# An antibody Fv against a DUF6471 domain-containing protein

The target was a DUF6471 domain-containing protein from Gammaproteobacteria: MSQKNHETAHEKTDSTIPSLAADWRQLVQRLLKAEMSKRGTKYQDLSDRLSNIGIHQSADNLRNKVNKGIMGADLLLQIMYVLNMRKIERDDIIDIFTDLGSPLE

The starting Fv, numbered sequentially along each chain, was: VH: EVQLVESGAEVKKPGSSVKVSCKASGGTFSSYYISWVRQAPGQGLEWMGRINLRFDTLRYAQKFQGRVTITADESTSTAYMELSSLRSEDTAVYYCARVVRKNGVLLMDYWGQGTTVTVSS VL: QSALTQPASVSGSLGQSVTISCTGTSSDVRYLSDLSWYQQHPGKAPNLMIYDTNRASGVSNRFSGSKSGNTASLTISGLQAEDEADYYCSSLASSGGFVFGGGTKLTVL

Structure prediction before any mutation:
């Protein structure tokens, strides 16, 4: 059974001057991992589903791109499609940033 | 409907730790967003921290940073709050509460019944 | 001392109206972001009443909320005996955490 370790940096990471780009990359990572977890989809399953629509990405490439939160908009849409991910909600973005210590308001 | 049921009352000695559980029913636990809030006798509400299970994010109140650890176990649909290095002023009722965003407002709509933790020598 | 300031107590007679204020006094809560109001009866968990200016599901229309500048108000009209409780405002601080006001004890005379 997975047990989530939910310690984030407890010191003053929100008081440093972090790159907003890095926070937005964490957003992509967290949104996709949440959807994969909800559906029980592993990276090999994701790779297989993409292959079924003609998109060739290895499980290792997908893992790396999701973990970095850096990918082309087309791949993001293709992943959303094969996960049957209906939408990305503005409120989810706000909540993630609030918990990261960088509220968007 | 969502219900949050907390563990039973605890009596602890100074310097020890306590771990309070919050078992959720209703809804999908892997999407839960949970706050921990305490209330010392005769005092107001004090927010301790929050865990978002859906996005795997965590935030602690600065006052409790370094002493509080919030975790969850999806297999039992249970969230936990552990407070270490207990002192008498940690005597309080400890609540878990579900966090949601409604009409742009982040709020706590369902609360557990509370767990009384007494720290005495 | 909380950065959200509430009066320690208010009182009113049955059938009257009372207003409980909540004022953001520090920079991280001054604009009362994500304002909410909670009612707590003795020995019970808090119960959500108002979020921003909206009533939570199942809450009587005798309860209303307003906000102007750095001050919010909870108004309870037609006071009933069961309205006697502690009332807390809360806000989401700019640092990302919840902050509660110190609470207001409402006594129904």
């Amino acid at each position: 059974m997975s047990q989530k370790n939910h310690e984030t940096a407890h010191e003053k990471t929100d008081s440093t001057i972090p790159s907003l780009a890095a926070d937005w990359r964490q957003l992509v990572q967290r949104l996709l991992k949440a959807e994969m977890s909800k559906r029980g989809t592993k990276y090999q399953d994701l790779s297989d589903r993409l292959s079924n629509i003609g998109i060739h990405q290895s499980a290792d490439n997908l893992r790396n791109k999701v973990n970095k939160g850096i990918m082309g908009a087309d791949l993001l849409l293709q992943i959303m499609y094969v996960l049957n991910m209906r939408k990305i909600e503005r409120d989810d973005i706000i909540d993630i940033f609030t918990d990261l210590g960088s509220p968007l308001e | 409907e969502v219900q949050l049921v907390e563990s039973g009352a605890e009596v602890k000695k100074p310097g020890s730790s306590v771990k309070v559980s919050c078992k959720a029913s209703g809804g999908t636990f892997s999407s839960y967003y949970i706050s921990w809030v305490r209330q010392a006798p005769g005092q107001g509400l004090e927010w301790m921290g929050r865990i978002n299970l859906r996005f795997d994010t965590l935030r602690y109140a600065q006052k409790f940073q370094g002493r509080v650890t919030i975790t969850a176990d999806e297999s039992t649909s249970t969230a936990y709050m552990e407070l270490s290095s207990l002192r008498s002023e940690d005597t309080a009722v400890y609540y878990c509460a579900r966090v949601v965003r409604k009409n742009g407002v982040l709020l706590m709509d369902y609360w557990g019944q509370g767990t009384t933790v007494t720290v005495s020598s | 001392q909380s950065a959200l300031t509430q009066p320690a107590s208010v009182s009113g007679s049955l059938g009257q109206s009372v207003t409980i204020s909540c004022t953001g006094t520090s920079s991280d809560v001054r604009y009362l972001s994500d304002l909410s109001w909670y009612q707590q009866h003795p020995g019970k968990a808090p119960n959500l009443m108002i979020y921003d200016t909206n009533r939570a599901s199942g809450v009587s229309n005798r309860f209303s909320g307003s906000k102007s500048g750095n001050t919010a108000s909870l108004t309870i009209s037609g006071l009933q005996a069961e309205d006697e409780a502690d009332y807390y405002c809360s806000s989401l601080a700019s640092s990302g955490g919840f902050v509660f006001g110190g609470g207001t004890k409402l006594t129904v005379l």

All structures and changes in binding were predicted computationally, and none was confirmed by measurement.

## Around target D95

The first candidate combined heavy Y33->K and heavy L58->S. Heavy Y33 lay against target D95 and D99, hydrogen-bonding to the latter, while heavy L58 only grazed D99. According to the prediction, this variant bound far better than the start, and it became the current lead. The pose shifted, heavy K33 formed a salt bridge with target D95, and heavy S58 stayed peripheral. A positive charge probably suited this acidic patch, though neither swap was tested alone.

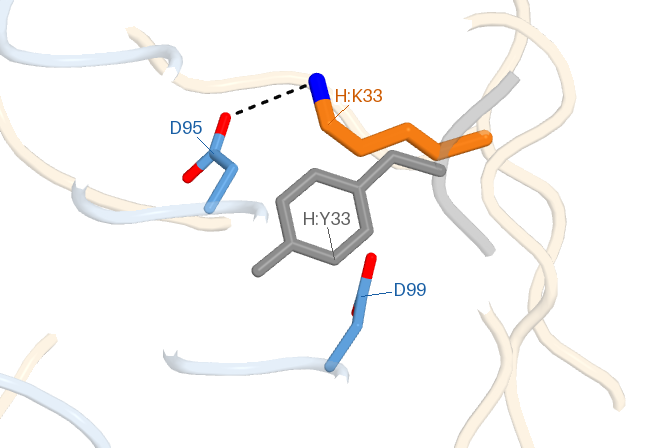
Heavy Y33->K beside target D95 and D99, with the old side chain gray, the new one orange and target residues blue. Dashes in these pictures mark polar contacts in a single prediction; the text counts only contacts that most of the models share.

Next came heavy R101->K and heavy L106->I, both in CDR-H3. Heavy R101 rested on target D91 and salt-bridged D95; heavy L106 brushed target D95 and T98. With these swaps applied, predicted binding fell steeply. No reliable pose emerged, so it is only a guess that lysine could not replace arginine's broad charged group.

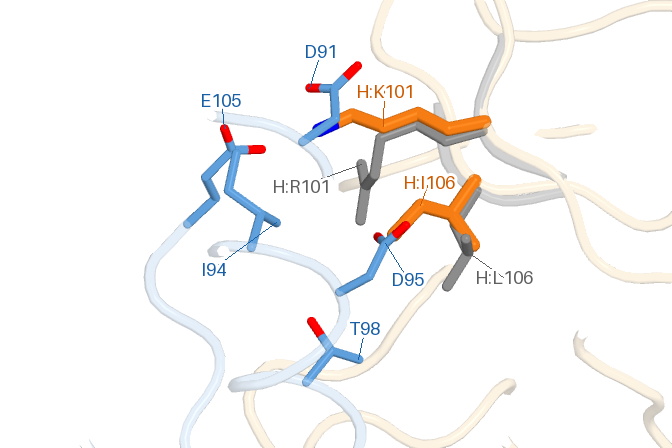
Heavy R101->K and L106->I, laid onto the current lead's pose, with target D91, I94, D95, T98 and E105.

## CDR-L3 and its neighbors

Light S94->F and light G96->D changed the rim, where the serine skimmed target G101 and P103, and the glycine target T98 and P103. The pair weakened the modelled interaction. Light F94 settled against target P103, light D96 found no steady partner, and heavy R59 gained a hydrogen bond to the backbone of target T98. Adding a carboxylate near an acidic target may have outweighed those gains.

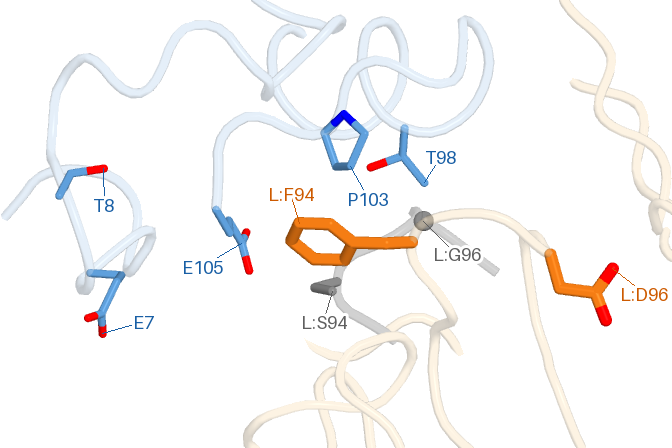
Light S94->F and G96->D with target E7, T8, T98, P103 and E105.

Heavy L106->F and light G96->P replaced residues that made only glancing contact, the leucine with target D95 and T98, the glycine with target T98 and P103. The variant was predicted to bind far worse than the current lead. It could not be placed with confidence; a bulkier ring or proline's restricted backbone might have distorted the loops.

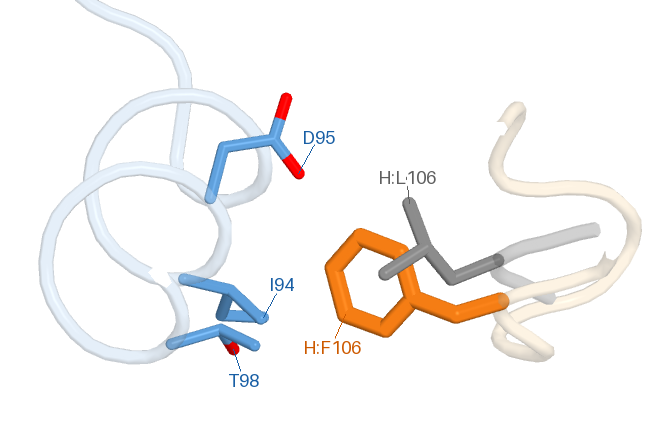
Heavy L106->F with target I94, D95 and T98.

## Around target D99

Another candidate paired heavy R50->V with light S95->N. Heavy R50 formed a salt bridge with target D99, whereas light S95 scarcely reached target T98, G101 and P103. Once the swaps were made, computed binding dropped sharply. The pose was uncertain, but valine cannot pair with a carboxylate, making the lost charge a plausible cause.

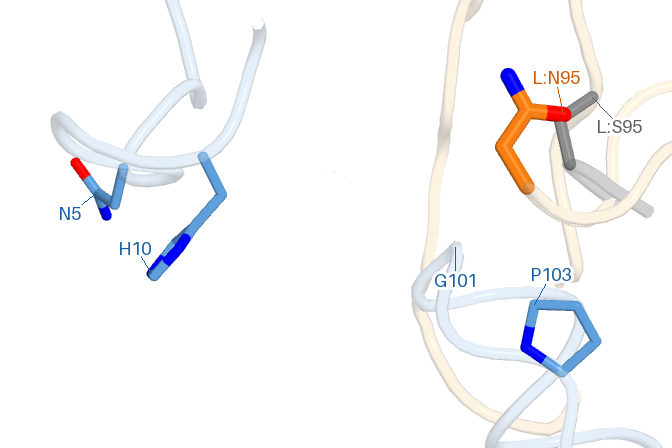
Light S95->N with target N5, H10, G101 and P103.

Heavy R59->K and heavy R101->K exchanged two arginines for lysines. Heavy R59 lay against target D99 and G101 and hydrogen-bonded to the D99 backbone; heavy R101 engaged target D91 and D95. These swaps greatly weakened the predicted interaction. Heavy K59 kept only its packing on target D99, and heavy K101 only its salt bridge to target D95. Charge alone therefore seemed insufficient: arginine's flat guanidinium offers more packing surface and more hydrogen-bond donors.

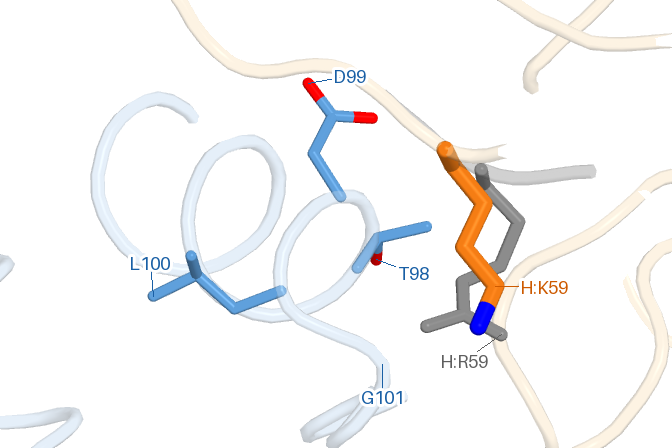
Heavy R59->K with target T98, D99, L100 and G101.

Heavy T57->I came with light D34->S. The threonine touched target R30 and D99 and hydrogen-bonded to D99, while the aspartate had no lasting target contact. The prediction had this variant binding better than the current lead, and both swaps were carried forward. Heavy I57 gave up the hydrogen bond but added contacts with target I96 and L100, and heavy N52 now leaned on target D99. Light S34 still had no steady partner, so the added hydrophobic packing was the likelier explanation.

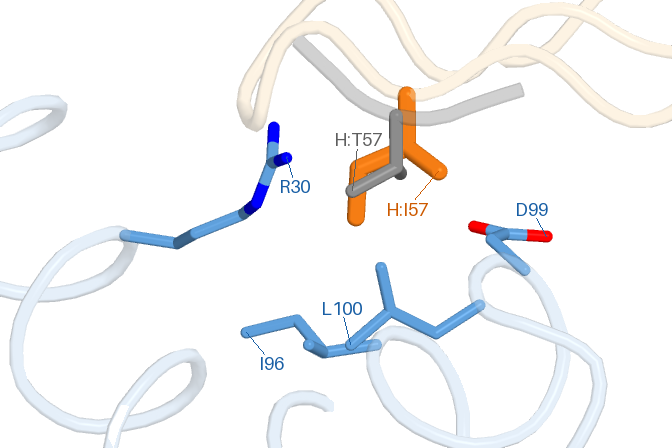
Heavy T57->I with target R30, I96, D99 and L100.

The following candidate carried heavy I57->T and light S94->N. Heavy I57 sat against target R30, I96, D99 and L100, and light S94 grazed target G101 and P103. With this pair in place, expected binding went down. Heavy T57 recovered its hydrogen bond but lost target I96 and L100, and heavy N52 let go of target D99. Light N94 stayed marginal, while heavy R101 and light L92 picked up target E105. This again suggested, without isolating it, a preference for isoleucine at heavy 57.

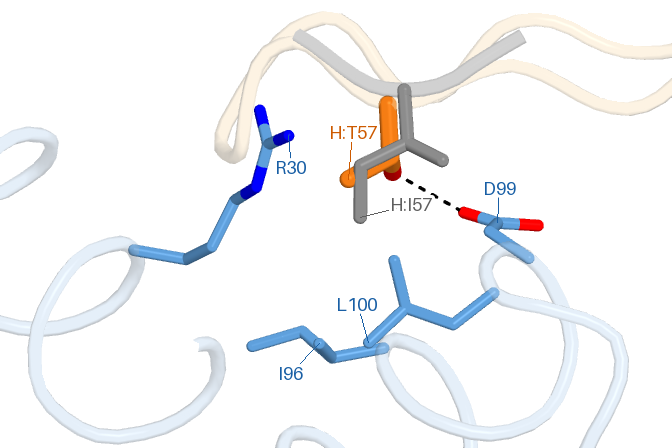
Heavy I57->T with target R30, I96, D99 and L100.

Heavy R50->H and heavy D56->K altered CDR-H2, where the arginine salt-bridged target D99 and the aspartate made a backbone hydrogen bond to target R30. Their effect was to weaken the computed interaction. Heavy K56 kept the backbone bond, and heavy H50 touched and hydrogen-bonded to target D99. Heavy K33 moved from target D95 to D99, where heavy N52 lost its packing. Histidine is mostly neutral, so the lysine may have been filling in for the missing charge at the expense of its former partner.

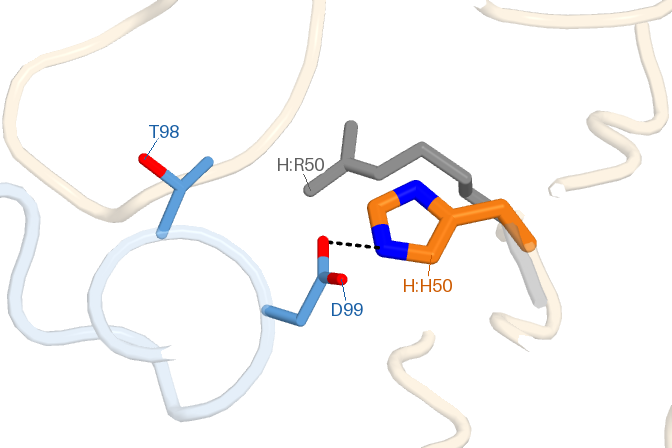
Heavy R50->H with target T98 and D99.

## Along the helix from target D91 to T98

Heavy L106->F was then combined with light L92->Q. Heavy L106 brushed target D95 and T98, and light L92 rested on target T98. By the prediction, this variant bound worse than the current lead. Heavy F106 took up packing on target T98, which light Q92 hardly touched. Heavy R101 left target D95 for a salt bridge with D91, heavy K33 gained one with target D99, and heavy N52 hydrogen-bonded to target D95. With so much rearranged, the contacts identified no single cause.

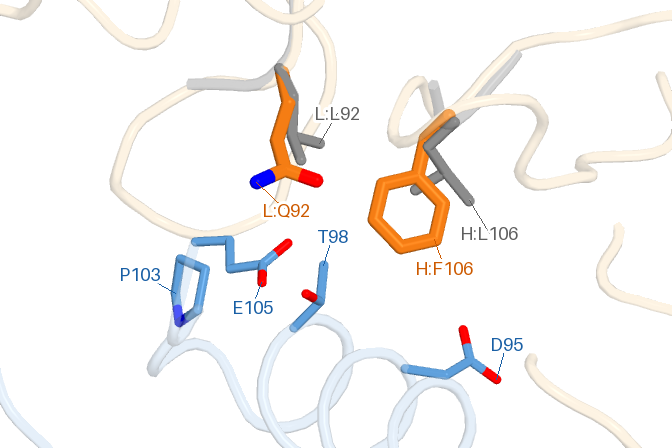
Heavy L106->F and light L92->Q, with the old binder laid onto the new pose, beside target D95, T98, P103 and E105.

Heavy R54->P and heavy R101->Y replaced the salt-bridge partners of target D92 and D95, respectively. When both were applied, modelled binding went far down. There was no trustworthy pose to inspect, but removing two positive charges opposite an acidic helix was probably costly, and proline may also have strained CDR-H2.

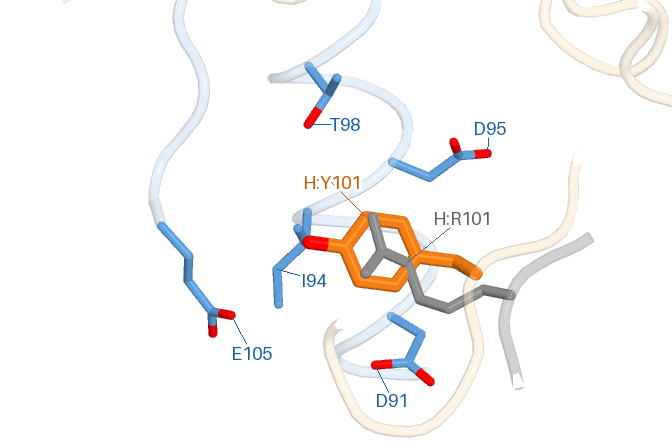
Heavy R101->Y with target D91, I94, D95, T98 and E105.

## CDR-H2 against the target helices

Heavy F55->L was tried with light S94->F. Heavy F55 nestled among target R30, L31, A34, D92 and I96, with a backbone hydrogen bond to R30; light S94 skimmed target G101 and P103. The combination severely weakened the predicted interaction. No dependable pose resulted, though leucine may have been too small to cover the ring's footprint.

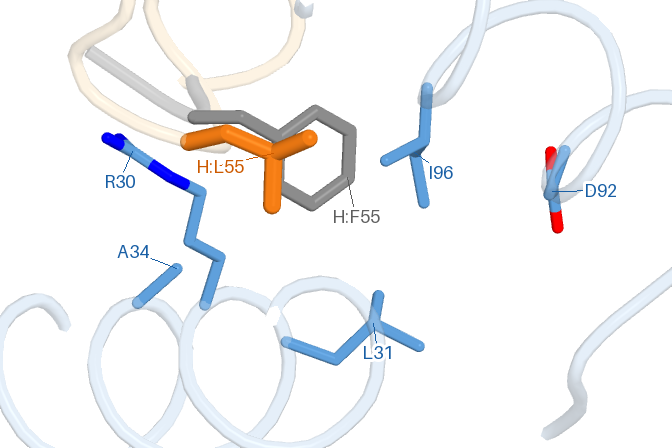
Heavy F55->L with target R30, L31, A34, D92 and I96.

Heavy R50->Y and heavy F55->W changed both the salt-bridge partner of target D99 and that same nestled ring. This variant was computed to bind far worse than the current lead. Heavy W55 retained the phenylalanine's contacts, and heavy Y50 touched and hydrogen-bonded to target D99. Heavy K33 again left target D95 for D99, and heavy I57 lost target I96. The missing charge was a likely contributor, although tryptophan may also have crowded its neighbor.

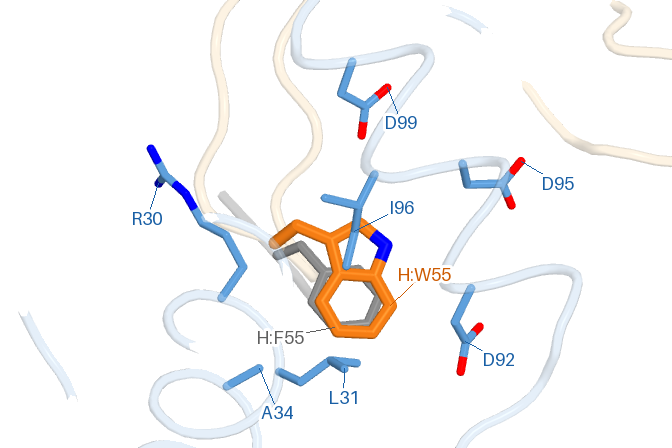
Heavy F55->W with target R30, L31, A34, D92, D95, I96 and D99.

Heavy F55->Y and light S94->G revisited the ring beside target L31 and I96 and the serine near target G101 and P103. With these swaps, predicted binding stayed about flat, and the current lead was kept. Heavy Y55 preserved the ring's contacts and added a hydrogen bond to target D92, while light G94 remained peripheral. The new bond perhaps only repaid the cost of stripping water from the hydroxyl.

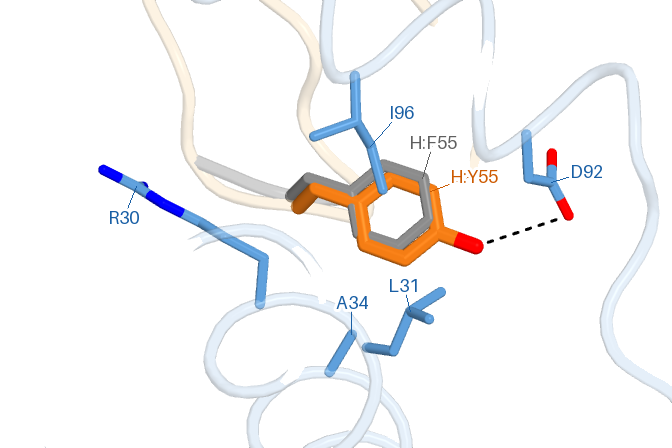
Heavy F55->Y with target R30, L31, A34, D92 and I96.

Heavy R50->Y was also paired with heavy N52->E. Both old residues held target D99, the arginine by a salt bridge and the asparagine by packing and a hydrogen bond. The swaps left the modelled interaction much weaker. The pose was unresolved, but removing a positive charge and adding a negative one beside target D99 plausibly caused repulsion.

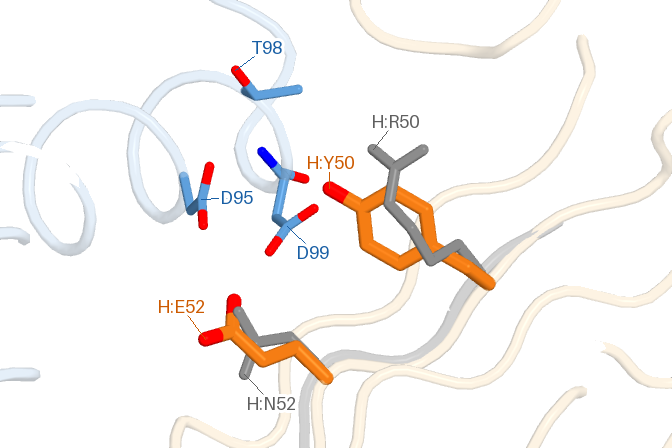
Heavy N52->E and R50->Y, laid onto the current lead's pose, with target D95, T98 and D99.

## The whole interface

The best design carried heavy Y33->K, T57->I and L58->S, plus light D34->S. It was predicted to bind far better than the start, with moderate confidence in its modelled interface.

Its sequence was: VH: EVQLVESGAEVKKPGSSVKVSCKASGGTFSSYKISWVRQAPGQGLEWMGRINLRFDISRYAQKFQGRVTITADESTSTAYMELSSLRSEDTAVYYCARVVRKNGVLLMDYWGQGTTVTVSS VL: QSALTQPASVSGSLGQSVTISCTGTSSDVRYLSSLSWYQQHPGKAPNLMIYDTNRASGVSNRFSGSKSGNTASLTISGLQAEDEADYYCSSLASSGGFVFGGGTKLTVL

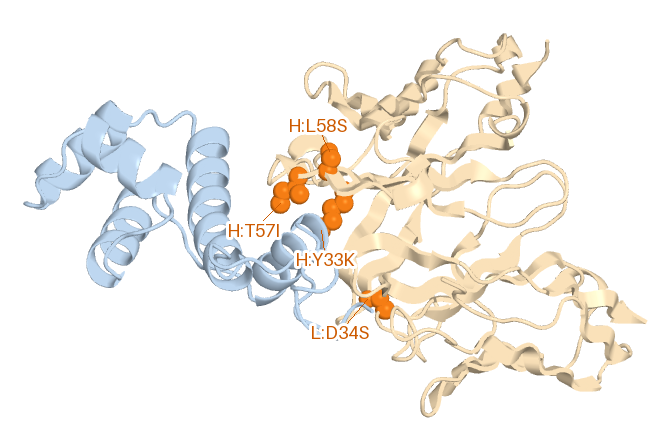
The final complex, with the target pale blue, the binder pale orange and side chains that differ from the start as orange spheres.

Because swaps came in pairs, preferences at single positions remained inferences. The predictions favored positive side chains facing the acidic helix: heavy K33 and R101 at target D95, heavy R50 at target D99, and heavy R54 at target D92, supported by hydrogen bonds from heavy N52 and R59. For packing, they favored phenylalanine or tyrosine at heavy 55, isoleucine at heavy 57 against target I96 and L100, and leucine at light 92 against target T98. They argued against replacing the interface arginines, even with lysine, adding acidic residues near this helix, or putting leucine or tryptophan at heavy 55.